The starting design was an 87-residue minibinder against an enoyl-CoA hydratase/isomerase family protein from Hyphomicrobiales.

Starting design: MSNRLRLVRDSDGEILASIFVLQPPLDADDPRKDDAAEVYEEDGKVVVYLPPGYTQADVDAIVEAVREALGASPDEVEVRWFDDDDN

Target: MYGGATDLALACDFRIGIESCSLHMSPARLGIRYYYSGLRRYVERLGLSGALRLFLLGEQIDTATMLRISFLSEICAPDALEARLDTVSGTLAQRSPASLRGLKASLNAICRGAADPTEINRGFIESLSSPDAMVGLAAWSHRRAPKFADAQDVG

Structure prediction before any mutation:
């Protein structure tokens, strides 16, 4: 995998790699540079060290290395992929949508250096008295999975 | 390269999360190739190619997920369909 496909992959929340995949970035081998929003994204997701490895060395890296530098969230066997996708998707679909959106927005803003700590803390305080917080606390005290108002019912 | 994009939605169809799958290239005859979305970046835009069978609601959801993930404006994401002149 290389080029623009890696940009979308890094923009996604999670990245799952099938065993035997490989990755490389060729700008330095081709004598060219890379555009700002792409480079920013690599540094945001992989840190400077991971980005330098991919862009300066340009070596093909294997799935295990992709996991070590945080390009992948996890690795799975080809025959386990569909079950794992369903499990991760189902878990996320059962969470509080408000909580997921807020947490994701805050974490991404922090990662970009654009976080407003006052807004993040206000959102946290507001969430403590939200309808979803009440549902979650009730489910926890009854040892049951919570059923949030806007979450999918996965059956 | 054969990649897949899974979008996780709330009960109203709004996107909560995105999962990208990296997998070995599919054979030309593999039926899963017809279901795979392909993503490129061209001229500073993210271009998403969709197979037949996606609805306009799916398109809107994918575009919104990509914008949210990238911090991109509406003009920075373009959706194209695979050539379906023969459909």
């Amino acid at each position: 995998m290389y080029g623009g496909a890696t940009d979308l992959a890094l923009a996604c929340d999670f990245r799952i790699g099938i065993e035997s995949c490989s990755l490389h970035m060729s700008p330095a081998r081709l004598g060219i540079r890379y555009y700002y929003s792409g480079l920013r994204r690599y540094v945001e997701r992989l840190g400077l060290s991971g980005a330098l490895r991919l862009f300066l060395l340009g070596e093909q890296i294997d799935t295990a290395t992709m996991l070590r530098i945080s390009f992948l969230s996890e690795i799975c066997a080809p025959d386990a992929l569909e079950a794992r996708l369903d499990t991760v998707s189902g878990t996320l679909a059962q969470r509080s949508p408000a909580s997921l959106r807020g947490l994701k927005a805050s974490l991404n803003a922090i990662c970009r250096g654009a976080a407003d700590p006052t807004e993040i803390n206000r959102g946290f305080i507001e969430s403590l008295s939200s309808p979803d917080a009440m549902v979650g606390l009730a489910a926890w005290s009854h040892r049951r999975a919570p059923k949030f108002a806007d979450a999918q019912d996965v059956g | 390269m054969s990649n897949r994009l899974r979008l996780v939605r709330d009960s109203d169809g709004e996107i909560l999360a995105s999962i990208f799958v990296l997998q070995p290239p599919l054979d030309a005859d593999d039926p899963r190739k017809d279901d795979a979305a392909e993503v490129y970046e061209e001229d500073g835009k993210v271009v998403v190619y969709l197979p037949p069978g996606y609805t306009q609601a799916d398109v809107d959801a994918i575009v919104e997920a990509v914008r949210e993930a990238l911090g991109a404006s509406p003009d920075e994401v373009e959706v194209r369909w695979f050539d379906d002149d023969d459909n």

The binder's second strand paired with the target backbone, Ser18, Phe20 and Leu22 hydrogen-bonding to the stretch from target Asp13 to Ile18. On the first strand, binder Arg4 and Arg6 formed salt bridges with target Glu82 and Asp86, while binder Asp10, in the following loop, paired with target Arg101. All structures were predicted, and every effect came from comparing computed interfaces rather than from measurement.

Design 1 carried Phe20→His, whose predicted effect was neither stronger nor weaker binding. Histidine kept the strand pairing and the contacts with target Ala9 and Cys12 but lost target Met1 and Leu8, suggesting that the phenyl ring was dispensable. The starting sequence remained the working design.

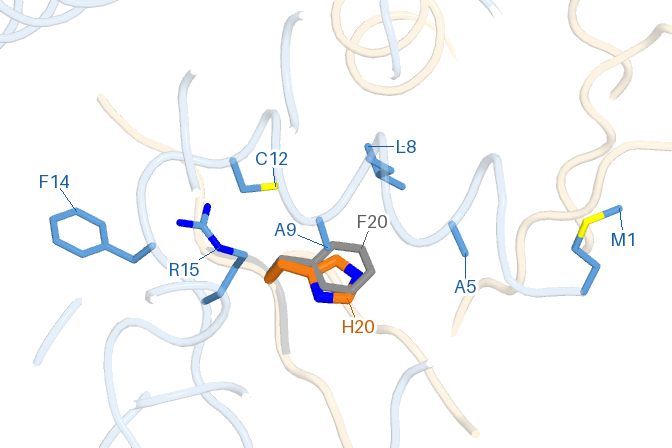
Phe20→His, with the old side chain gray, the new one orange and target residues, including Leu8, Ala9 and Cys12, blue. The close-ups each come from a single predicted structure, whose polar contacts are dashed; the discussion ignores those that don't recur across predictions.

Once Asn3→Tyr was made, design 2 was expected to grip the target more tightly than the working design. On the first strand, asparagine had only grazed target Met1 and Ala5. The larger ring rested against both, probably burying more nonpolar surface. Tyr3 was kept.

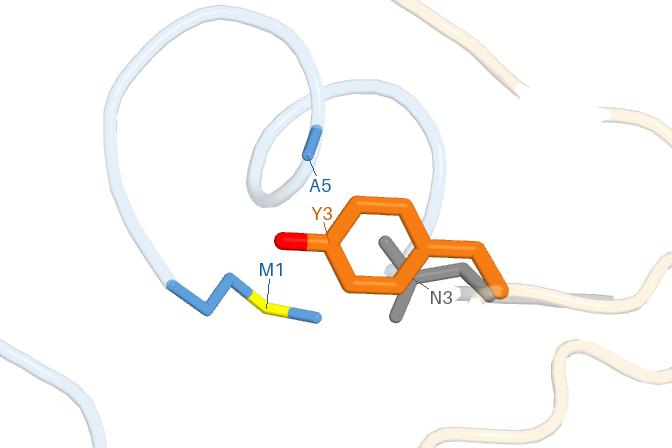
Asn3→Tyr beside target Met1 and Ala5.

With Leu16→Ile, design 3 was predicted to bind much as before. Either isomer at this second-strand position lay against target Pro97, Leu100 and Arg101, so the patch seemed indifferent to where the side chain branched. Leu16 stayed.

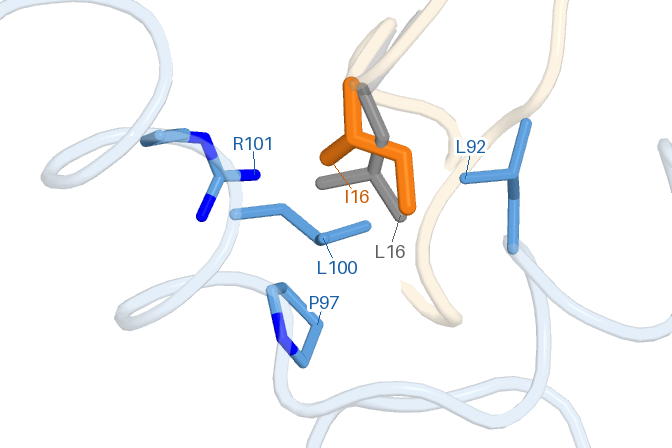
Leu16→Ile beside target Pro97, Leu100 and Arg101.

Design 4 was the Phe20→Trp + Pro24→Ile variant, and the computed verdict was an impaired binder. Tryptophan traded target Met1 for Arg15, while isoleucine in the loop nearly lost proline's contact with target Ile18. Either the bulky indole or a loosened loop could have been responsible, and neither substitution was kept.

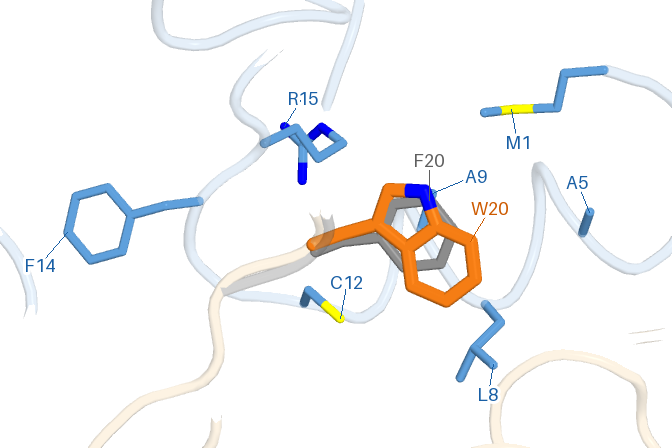
Phe20→Trp beside target Leu8, Ala9, Cys12 and Arg15.

In design 5, Met1→Gln + Leu70→Gly left predicted binding about level. The binder's first residue let go of target Cys21, and glycine in the binder helix gave up leucine's contact with target Asp7. Neither contact appeared essential, and the working design stood.

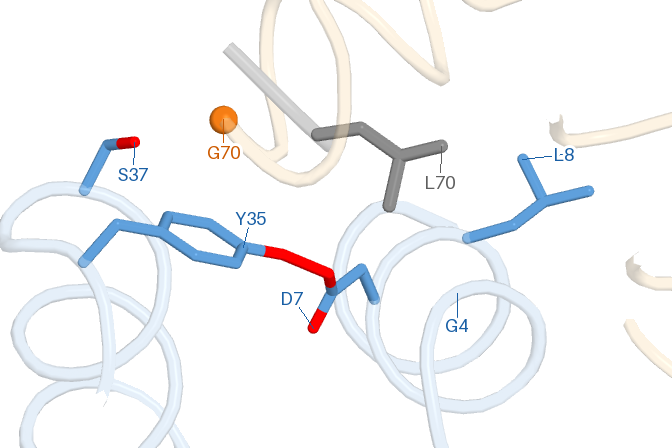
Leu70→Gly near target Asp7, Tyr35 and Ser37.

After Ser18→Ile + Phe20→Ala, design 6 was modelled as holding the target more tightly. Ile18 gave up serine's side-chain hydrogen bonds to target Asp13, and Ala20 lost target Met1 and Leu8 while gaining Arg15, but both preserved the strand pairing. Binder Tyr3 now hydrogen-bonded to the backbone of target Ala5 and Ala9, perhaps using room vacated by the phenyl ring. Both substitutions were carried forward, their separate contributions unknown.

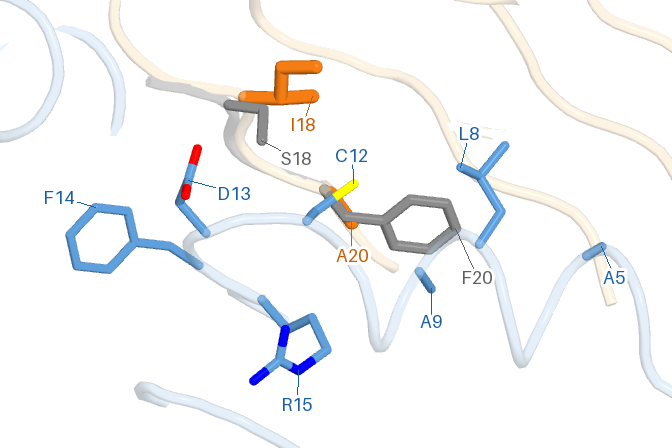
Ser18→Ile + Phe20→Ala along target Ala9, Cys12, Asp13, Phe14 and Arg15.

With Lys45→Arg + Ala65→Phe, design 7 was predicted to bind far more avidly. Position 45, on the fourth strand, made no lasting target contact with either residue. In the binder helix, Ala65 had scarcely reached target Leu8, whereas phenylalanine covered target Leu8, Ala11 and Cys12. Filling this nonpolar patch was a plausible explanation, although neither substitution was tested alone. Both entered the working design.

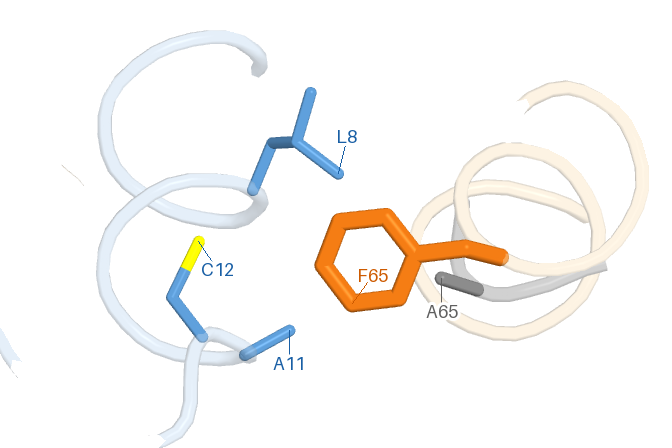
Ala65→Phe beside target Leu8, Ala11 and Cys12.

For design 8, Leu16→Lys + Ala20→Leu, the computed verdict was a severely impaired binder. Lysine added hydrogen bonds to the backbone of target Leu92, Ala93 and Arg95, but brought a positive charge to a largely nonpolar patch beside target Arg101. Leu20 touched the same residues as alanine, yet binder Tyr3 lost its bonds to the target backbone and turned to target Thr6. Charge burial or crowding of the tyrosine might have explained the loss, and the pair was dropped.

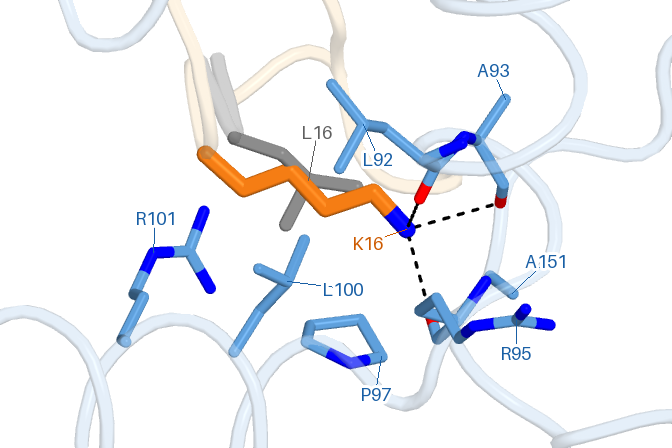
Leu16→Lys among target Leu92, Ala93, Arg95, Pro97, Leu100 and Arg101.

The predicted effect of Val39→Tyr, design 9, was much weaker binding. On the third strand, tyrosine met the same target residues as valine, Ala5 and Leu8, while binder Tyr3 again lost both hydrogen bonds to the target backbone. The added bulk may have displaced it. Val39 was retained.

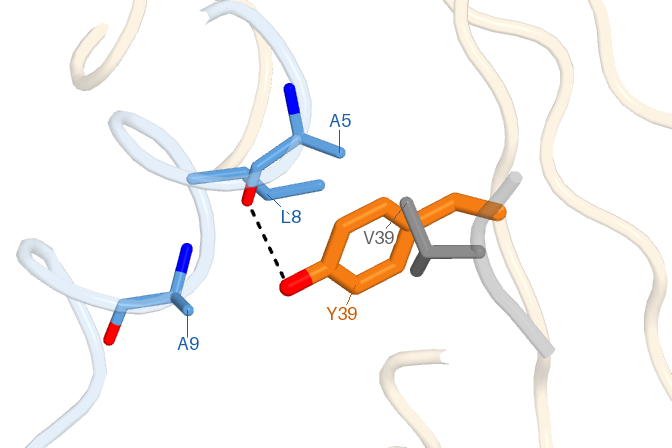
Val39→Tyr beside target Ala5, Leu8 and Ala9.

Once Asp10→Tyr + Ser73→Gln were made, design 10 was expected to grip far more loosely. Tyr10 still touched target Pro97 but lost the salt bridge to target Arg101 and a backbone hydrogen bond to target Gln152. In another loop, Gln73 left target Tyr35, and binder Tyr3 also lost its bonds to the target backbone. A new bridge from binder Glu14 to target Arg101 apparently did not compensate, and both substitutions were discarded.

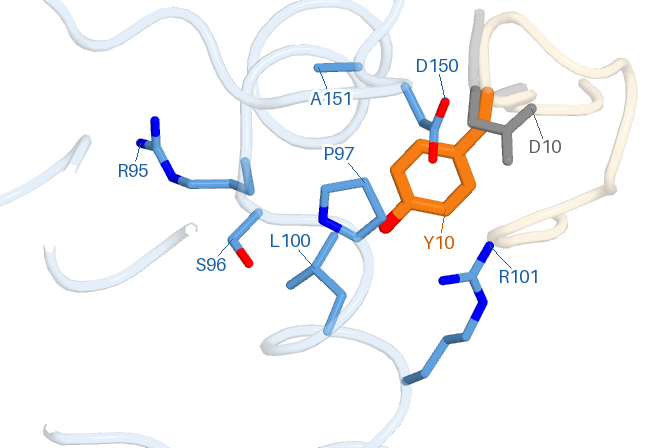
Asp10→Tyr near target Pro97, Arg101 and Asp150.

With Asp34→Tyr, design 12's predecessor aside, the sequence of trials first reached design 11, Arg4→Met + Gln23→Asp, which was predicted to bind much less avidly. Methionine could not replace arginine's salt bridge to target Glu82, and the shorter aspartate in the loop lost most of glutamine's contact with target Ile18 and Leu81. Together they also made the binder more negative near an acidic target helix, a possible further cost. Neither was kept.

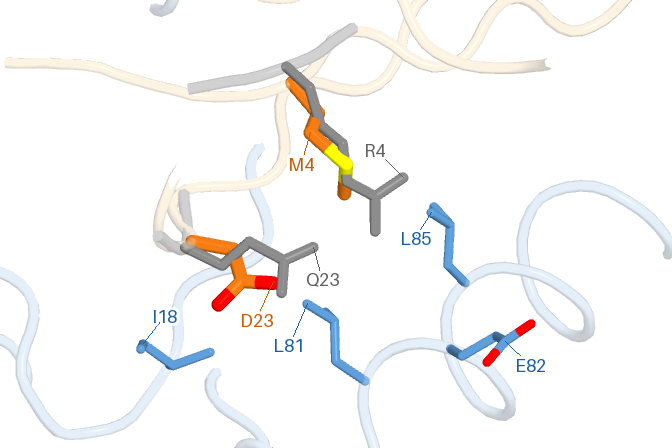
Arg4→Met + Gln23→Asp near target Ile18, Leu81, Glu82 and Leu85.

Design 12 was the only one to introduce Asp34→Tyr, and the computed verdict was an improved binder. This loop position had no lasting contact with the target before or after, so the contacts did not explain the gain. Tyr34 joined the working design.

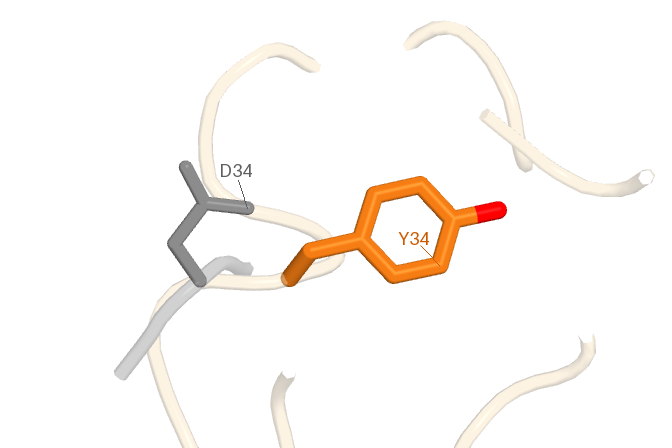
Asp34→Tyr, with no target residue close enough to be drawn.

In design 13, the expected effect of Asp10→His was weaker binding. Histidine touched target Pro97 and Asp150 but lost the bridge to target Arg101, and neighbouring binder Ser11 lost its hydrogen bonds to target Asp150. Binder Glu14 again paired with that arginine. This single substitution supported the inference that aspartate helped anchor the loop, and Asp10 stayed.

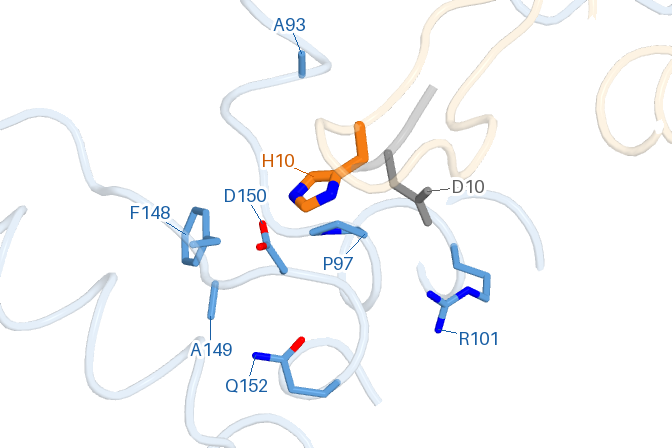
Asp10→His near target Pro97, Arg101, Asp150 and Gln152.

After Asp75→Phe, design 14 was modelled as gripping about as tightly as the working design. This loop residue exchanged a hydrogen bond to the backbone of target Gly4 for packing against target Gly3, Gly4, Tyr34 and Tyr35. The trade seemed roughly even and was not adopted.

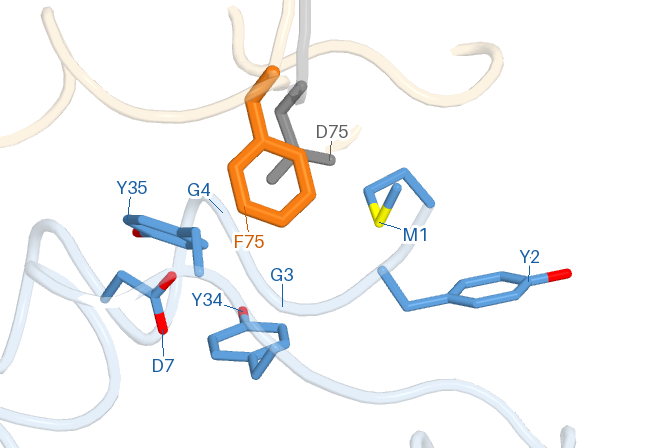
Asp75→Phe beside target Gly3, Gly4, Tyr34 and Tyr35.

With Phe65→Trp, design 15 was predicted to bind far less avidly. Tryptophan kept target Leu8 and Cys12 but lost Ala11. Binder Val46 also separated from target Ala5, and binder Ser73 and Pro74 from target Tyr35, as though the larger ring had wedged the surfaces apart. Phe65 was retained.

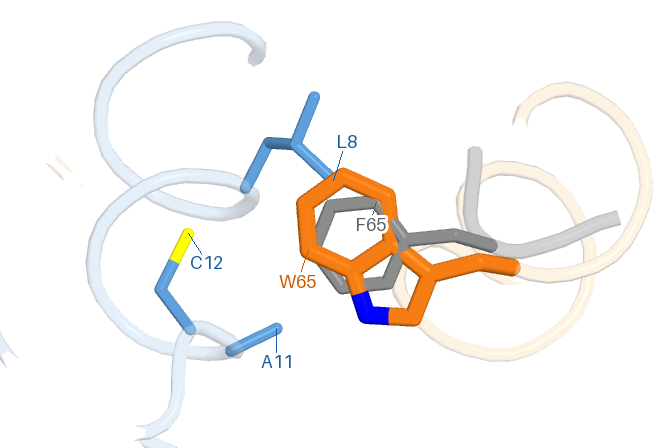
Phe65→Trp beside target Leu8, Ala11 and Cys12.

The best overall was design 12, carrying Asn3→Tyr + Ser18→Ile + Phe20→Ala + Asp34→Tyr + Lys45→Arg + Ala65→Phe. Its interface was modelled with confidence, and its predicted binding far exceeded that of the start.

Final design: MSYRLRLVRDSDGEILAIIAVLQPPLDADDPRKYDAAEVYEEDGRVVVYLPPGYTQADVDAIVEFVREALGASPDEVEVRWFDDDDN

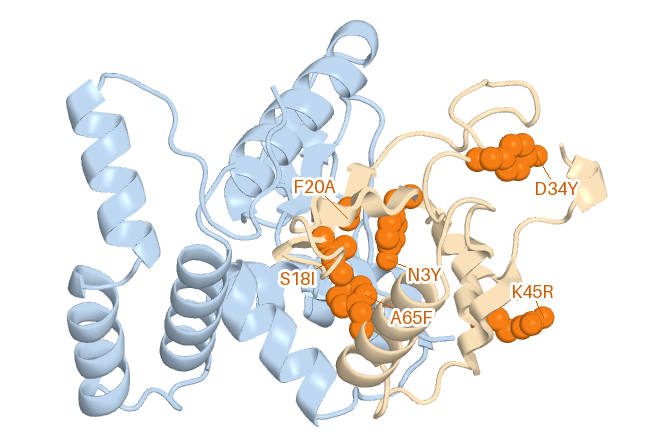
The final complex, with the target pale blue, the binder pale orange and side chains that differ from the start as orange spheres.

The predictions favored a binder whose residues 18 to 22 paired with the target backbone, with nonpolar side chains fitted around that strand: leucine or isoleucine at 16, Ile18 together with a small Ala20, and a compact Val39. They favored Tyr3 against target Ala5 and Ala9, and Phe65 over target Leu8, Ala11 and Cys12. Complementary charges were preferred at binder Asp10, facing target Arg101, and probably at binder Arg4, facing target Glu82, while Tyr34 helped for no evident reason. They argued against tyrosine at 39, tryptophan at 65 and loss of the acid at 10. They also disfavored Lys16 with Leu20, Trp20 with Ile24, and Met4 with Asp23, each tested only as a pair.